Designing an antibody Fv against a Myb-like domain

The target is a Myb-like domain-containing protein from Mesangiospermae, possibly just one domain of it.

Target sequence: MSSSQSQGSTGTWTAKQNKAFEKALAVYDMDTPDRWSNIAKAVGGNKTAEEVKRHYDILVHDILFIESGGVPFPNYKDH

Starting design: VH: QVQLTESGPGLVAPSQSLSITCTVSGFSLSLNAMHWVRQPPGKGLEWLVVIFFDGDAEYNSALKSRLSISKDNSKSQVFLKMNSLQTDDTAMYYCARLAGTSYWGQGTTLTVSS VL: DIELTQSPATLSVTPGDSVSLSCRASQSISSFLHWYQQKSHESPRLLIKYATTLQSGIPSRFSGSGSGTDFTLSINSVETEDFGMYFCQQANTLVRTFGGGTKLEIK

This is the structural model for those sequences.
Amino acid sequence: MSSSQSQGSTGTWTAKQNKAFEKALAVYDMDTPDRWSNIAKAVGGNKTAEEVKRHYDILVHDILFIESGGVPFPNYKDH
Amino acid sequence: QVQLTESGPGLVAPSQSLSITCTVSGFSLSLNAMHWVRQPPGKGLEWLVVIFFDGDAEYNSALKSRLSISKDNSKSQVFLKMNSLQTDDTAMYYCARLAGTSYWGQGTTLTVSS
Amino acid sequence: DIELTQSPATLSVTPGDSVSLSCRASQSISSFLHWYQQKSHESPRLLIKYATTLQSGIPSRFSGSGSGTDFTLSINSVETEDFGMYFCQQANTLVRTFGGGTKLEIK
């Protein structure tokens, strides 16, 4: 299967939403029941638990890449 | 395995500054918020500050004017500074990851005395 | 800030007794309440997370209940090693709040 042309469907994240996301991660951790739903409520803007989980996965990937000596992506902002 | 270790000056004179360091292992400071909590002798726990993934912080409002926190992710270290120490700042100072599975350091004692 | 009120301040018991410690929050914190034990000269030790979940390695004689504003830590058949301080902590907000503690002491 080729998904060579799939326009990303991830909604945009404002600086305010990214800040709320980081604060919510400091409250809701991997042991928290319904972690992603709770973070989604905290972020607002109709973000879903699934969108929040994906956003987290991207964050983790970017941090691990940087910590392994990689170079940050040029258009990376408050993620 | 997760470990947190505080180190600090032990004894400090009034009006001086506290600088204490928390060294962590077993997890990334880029992915975990870190807290400082103190406990005066024979008393309860008082939350001081959290530092977020990106280095921003939220402080106990009563102490905000005297506290600052920073970290160095590459060295796995968190730094707490408190200015204008008085005798009632005498306490055990803990760094902690206060996630659901909480991890605490052993604490470092600060005594403020002339 | 969310206040946590623990009661009683001191509880004097004989080993073998069963006890309950109370923690009341000034506003709802759902189930985001943790219980800690602290013995002299030690850091806090997590017992119960999210009101009811026993932390790995903690004896089954400890249990937690409650949600919203009223929470209880129960110890079934207190053992001599259980004497010490017990604190509740809310984790519903960035600012963590601790209760004033309950001292469990030998009668």

Everything said here about structures and outcomes comes from computational prediction, not measurement. Numbering is sequential along each chain. Binder residues are marked VH or VL, and unmarked residues belong to the target. Each trial modifies the parent, the best design so far.

The starting Fv sits across two helices and a loop. On one helix, VH D54 and D56 form salt bridges with K19, while VH A33, F52 and F53 and VL L94 cover K23 and L25 to V27. On the other, VH L31 meets V60 and I63, and VH S28 and S30 hydrogen-bond to E67. CDR-H3 and VL F32, K49 and Y50 engage the loop from Y28 to P33.

Trial 1. VH T101 hydrogen-bonds to D31, and VL F32 rests against Y28 and T32. What happens with VH T101S and VL F32N?

Prediction: The variant is inferior by the score. It has no reliable modelled pose, so contacts cannot explain the result, and neither substitution can be singled out.

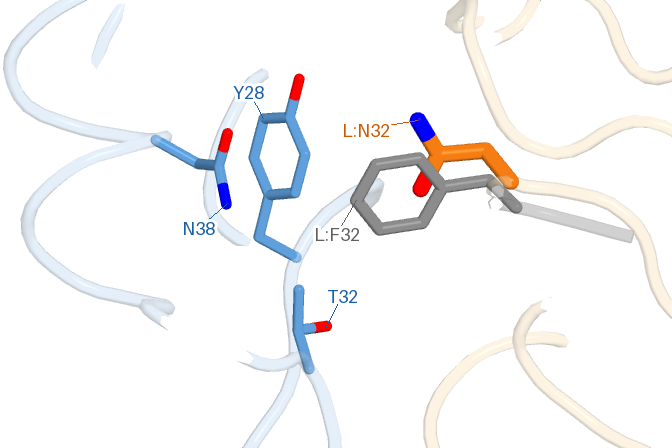
VL F32N near target Y28, T32 and N38, with the old side chain gray, the new one orange and target residues blue. Throughout, dashed lines are the polar contacts of just the one model drawn; the text counts only contacts that most of the models share.

Trial 2. VH S28 hydrogen-bonds to E67. How does VH S28G fare?

Prediction: The score is essentially unchanged, and the parent stays. Glycine makes no lasting contact, so this bond seems dispensable, perhaps because VH S30 also reaches E67.

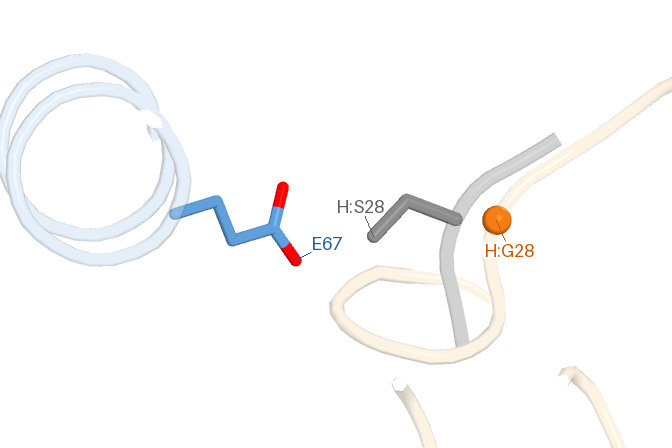
VH S28G with target E67.

Trial 3. VL T93 only grazes V27. What does VL T93A do?

Prediction: It ties with the parent and is not kept. Alanine grazes V27 too, suggesting that threonine's hydroxyl and methyl add little.

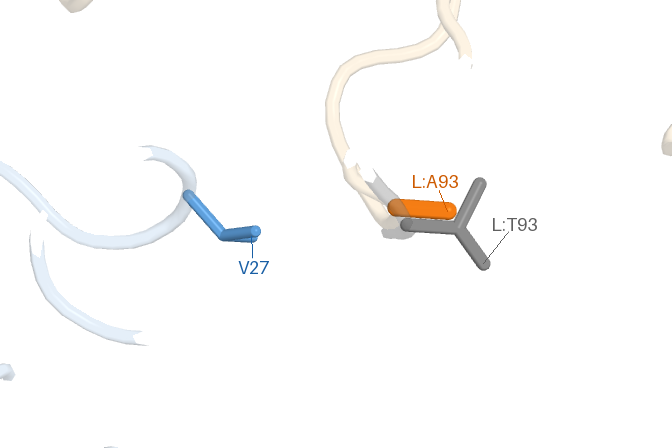
VL T93A with target V27.

Trial 4. VH A33, in CDR-H1, lies against A26. What comes of VH A33P?

Prediction: This design is superior by the score and becomes the parent. Proline keeps the A26 contact, while VH F53 gains Y76 and VH D54 pairs with K77. The ring may stiffen the loop while remaining compact enough to fit against the helix.

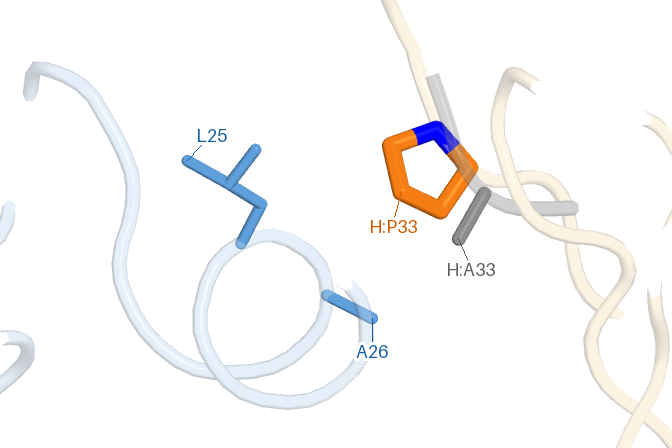
VH A33P with target L25 and A26.

Trial 5. VH F52 covers E22, K23 and A26, and VH T101 hydrogen-bonds to D31. How do VH F52L and VH T101R compare?

Prediction: By the score, the pair is superior, and both are carried forward. Leucine touches only E22, and arginine just brushes D31. VH D54 gains a backbone hydrogen bond to E22 and VL K49 a salt bridge with D29, though the Y76 and K77 contacts go. Leucine may let its neighbours settle, or arginine's charge may suit the acidic loop.

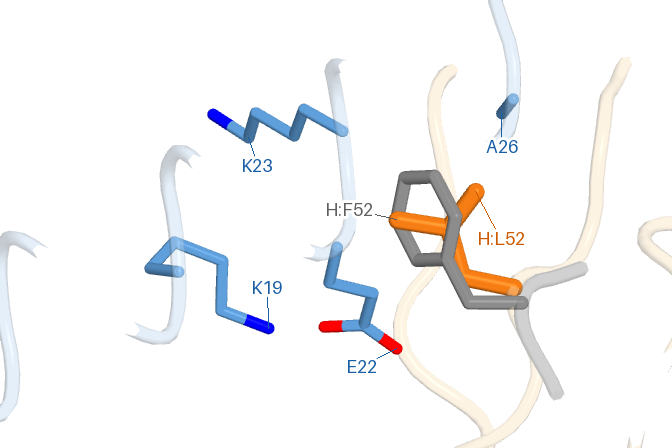
VH F52L with target K19, E22, K23 and A26.

Trial 6. VH F27 leans on H79, which VH R97 scarcely reaches. What follows from VH F27M and VH R97I?

Prediction: The result is inferior by the score. Neither new residue holds a target contact, and VL K49 loses D29. Losing the aromatic ring, or a positive charge near an acidic surface, could be responsible.

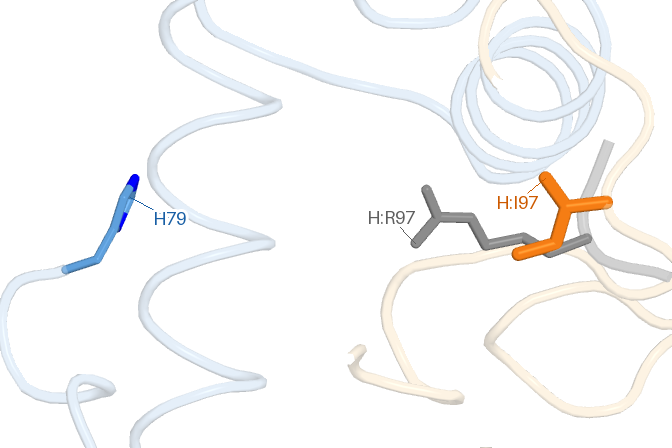
VH R97I with target H79.

Trial 7. VH D54 pairs with K19 but also lies against the like-charged E22, and VL F32 contacts Y28 and T32. What about VH D54T with VL F32T?

Prediction: The score stays about level, and the parent stands. VH T54 gives up the salt bridge and hydrogen-bonds to E22, while VL T32 loses steady contact. Relief of charge repulsion may offset the losses.

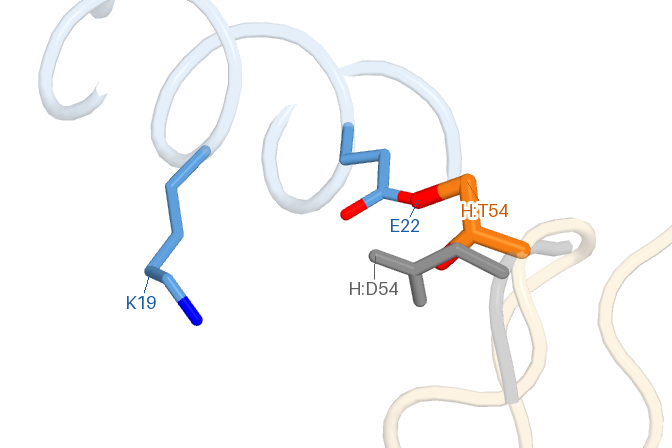
VH D54T with target K19 and E22.

Trial 8. VL A91 makes marginal contact with V27. What does VL A91P change?

Prediction: The two designs are comparable by the score, so alanine stays. Proline is just as peripheral, and VL Y50 loses its hydrogen bond to D29 without evident cost.

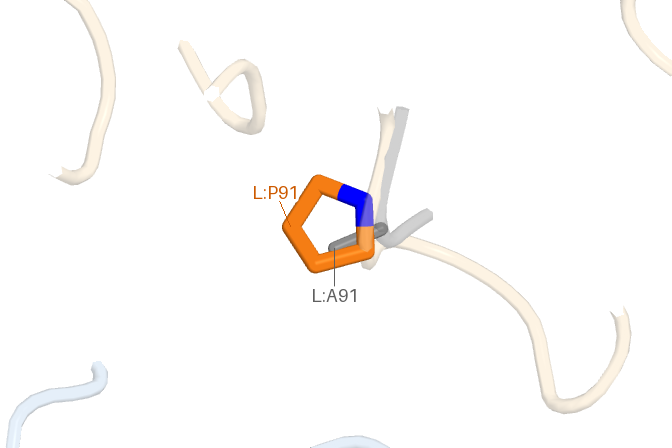
Close-up of VL A91P.

Trial 9. VH R97 skims H79, and framework residue VL K49 forms salt bridges with D29 and D31. How do VH R97L and VL K49L fare?

Prediction: They give a design inferior by the score. VH L97 has no stable contact, and VL L49 touches D31 but cannot pair with its charge. VH R101 gains a salt bridge to D31, yet removing two positive charges probably suits this acidic region poorly.

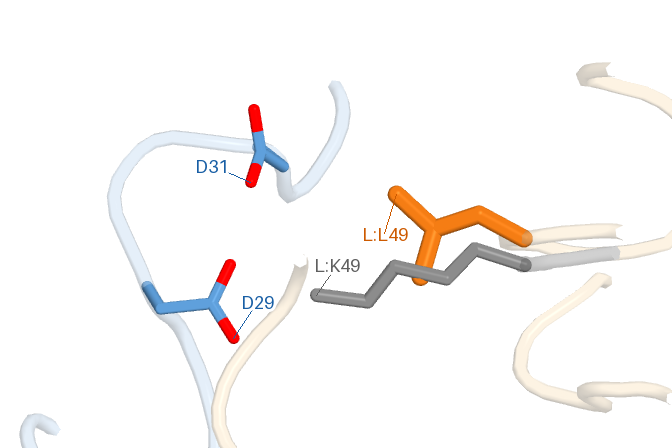
VL K49L with target D29 and D31.

Trial 10. VH F53 lies against E22, L25 and L59, with a backbone hydrogen bond to E22, and VH R97 grazes H79. What results from VH F53Y and VH R97I?

Prediction: By the score, this variant is inferior. Tyrosine keeps the packing, but the backbone bonds from VH 53 and 54 to E22 disappear, as does the bridge from VL K49 to D29. VH I97 makes no steady contact and, being shared with trial 6, is a plausible culprit.

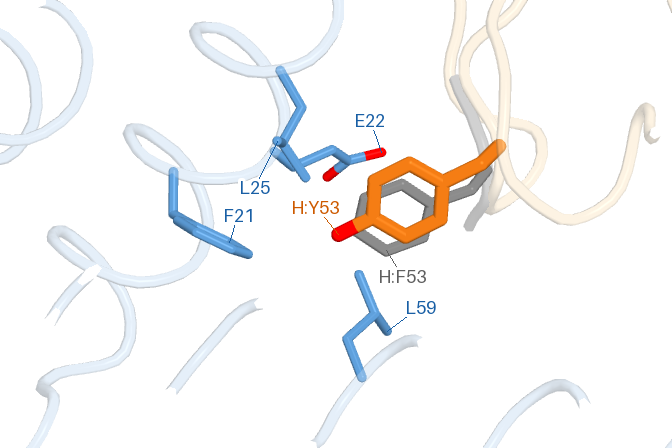
VH F53Y with target F21, E22, L25 and L59.

Trial 11. VH S28 bonds to E67, and VL L94 nestles against K23, A26 and V27. What is the effect of VH S28T with VL L94F?

Prediction: The combination proves inferior by the score. Threonine only brushes L64 and E67, and phenylalanine retains only K23. Since VH S28G was tolerated, the likelier cause is a rigid ring fitting poorly over A26 and V27.

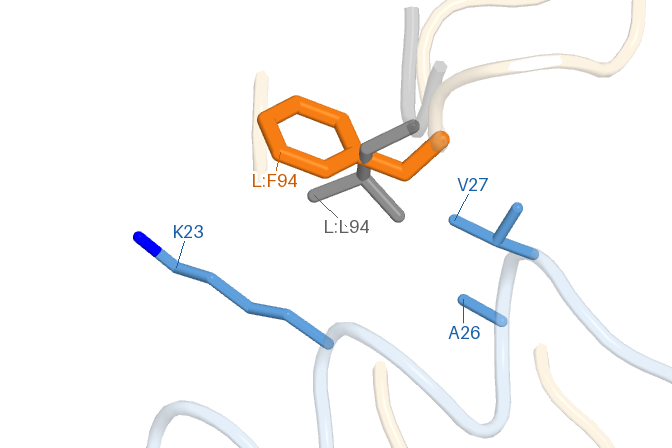
VL L94F with target K23, A26 and V27.

Trial 12. VH L31 sits on V60, I63 and L64, and VH R97 lightly touches H79. What happens with VH L31K and VH R97T?

Prediction: The parent remains superior by the score. Lysine keeps only I63, threonine holds no contact, and VL K49 again loses D29. A charged side chain probably suits the hydrophobic patch poorly, though replacing VH R97 may also contribute.

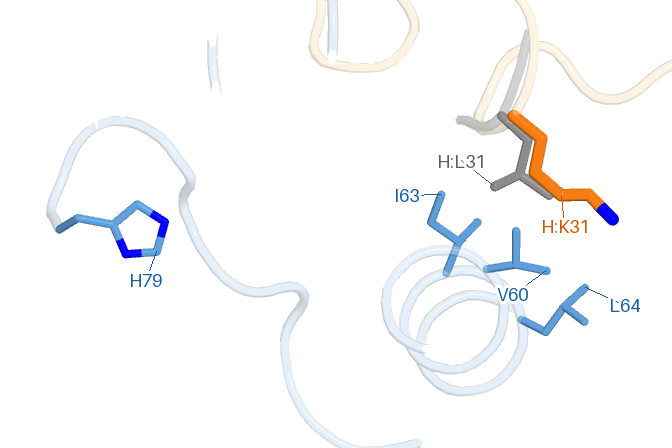
VH L31K with target V60, I63, L64 and H79.

Trial 13. VL N92 has only a glancing contact with V27. How does VL N92S compare?

Prediction: The score hardly moves, and asparagine stays. Serine is equally marginal, as expected for a polar swap at the rim.

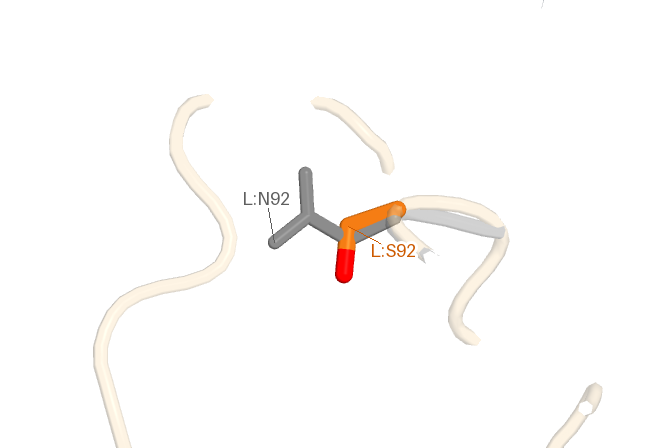
Close-up of VL N92S.

Trial 14. VH F53 contacts E22, L25 and L59, and VH A99 rests on D29. What do VH F53R and VH A99G bring?

Prediction: The new design is superior by the score and takes over as parent. Arginine forms a salt bridge with E22 and still lies against L59, though L25 is lost. Glycine hardly touches D29, VH R101 settles against M30 and D31, and VH L52 shifts to K23. Charge pairing at E22 is a likely benefit, but a more flexible CDR-H3 could matter too.

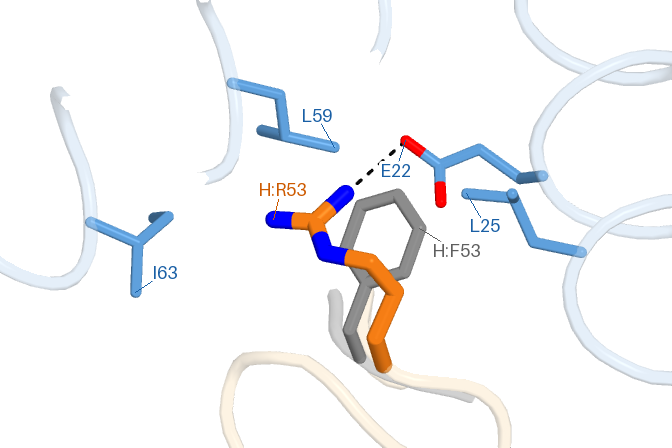
VH F53R with target E22, L25, L59 and I63.

Trial 15. VH L52 touches K23. VL Y50 hydrogen-bonds to D29 and T32 and lies along D31, T32 and P33. What comes of VH L52Y and VL Y50G?

Prediction: This variant is far inferior by the score. The new tyrosine reaches K23 and A26, but glycine makes no lasting contact, and VH R101 loses M30 and D31. A weakened predicted grip on the loop is the likeliest cause, although the substitutions are not tested separately.

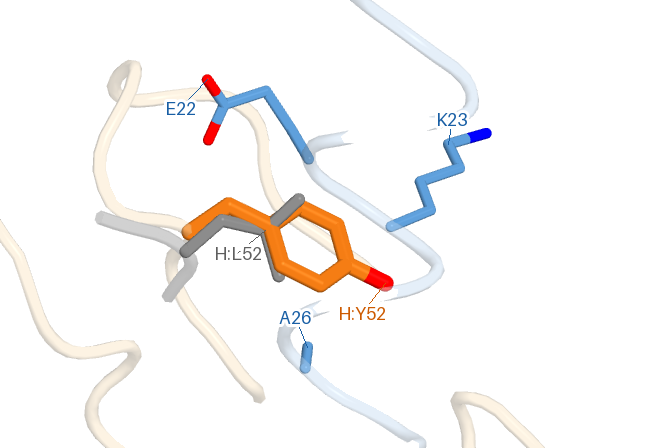
VH L52Y with target E22, K23 and A26.

Trial 16. VL N92 still just grazes V27. What does VL N92S do in the current parent?

Prediction: It is about equal by the score and is not adopted. Serine skims V27 and Y28, apparently too lightly to matter.

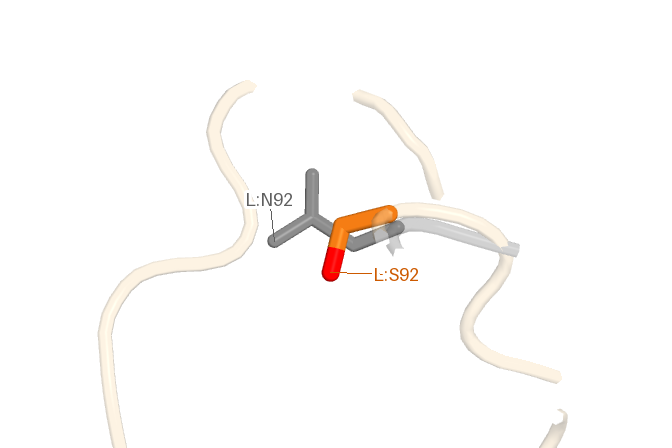
Close-up of VL N92S.

The best design overall comes from trial 14 and carries VH A33P, F52L, F53R, A99G and T101R, with VL unchanged. It is far superior to the start by the score, and its interface is predicted with confidence.

Final design: VH: QVQLTESGPGLVAPSQSLSITCTVSGFSLSLNPMHWVRQPPGKGLEWLVVILRDGDAEYNSALKSRLSISKDNSKSQVFLKMNSLQTDDTAMYYCARLGGRSYWGQGTTLTVSS VL: DIELTQSPATLSVTPGDSVSLSCRASQSISSFLHWYQQKSHESPRLLIKYATTLQSGIPSRFSGSGSGTDFTLSINSVETEDFGMYFCQQANTLVRTFGGGTKLEIK

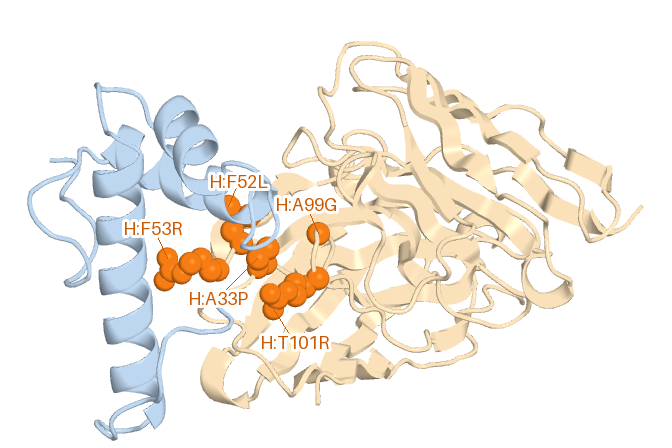
The final complex, with the target pale blue, the binder pale orange and side chains that differ from the start as orange spheres.

At the target's acidic loop, the predictions favor an aromatic hydrogen-bonding side chain at VL 50 and positive charge nearby, with VH R101 pairing with D31 and D78. They also favor keeping VL K49 and VH R97. Every variant replacing VH R97 is inferior, although each has a second substitution and the arginine's slight contact does not explain the pattern.

On the helices, the predictions favor proline at VH 33 against A26, the only gain traced to a single substitution. They favor leucine at VH 31 for V60, I63 and L64, and at VL 94 for K23, A26 and V27. Arginine at VH 53 complements E22 while VH D54 and D56 face K19, and the accompanying VH L52 and G99 are worth retaining. VH 28 and VL 91 to 93 appear tolerant. The changes to avoid, all inferred from paired substitutions, are stripping the VL Y50 side chain, removing positive charge near the acidic loop, putting a charge at VH 31 and placing a bulky ring at VL 94.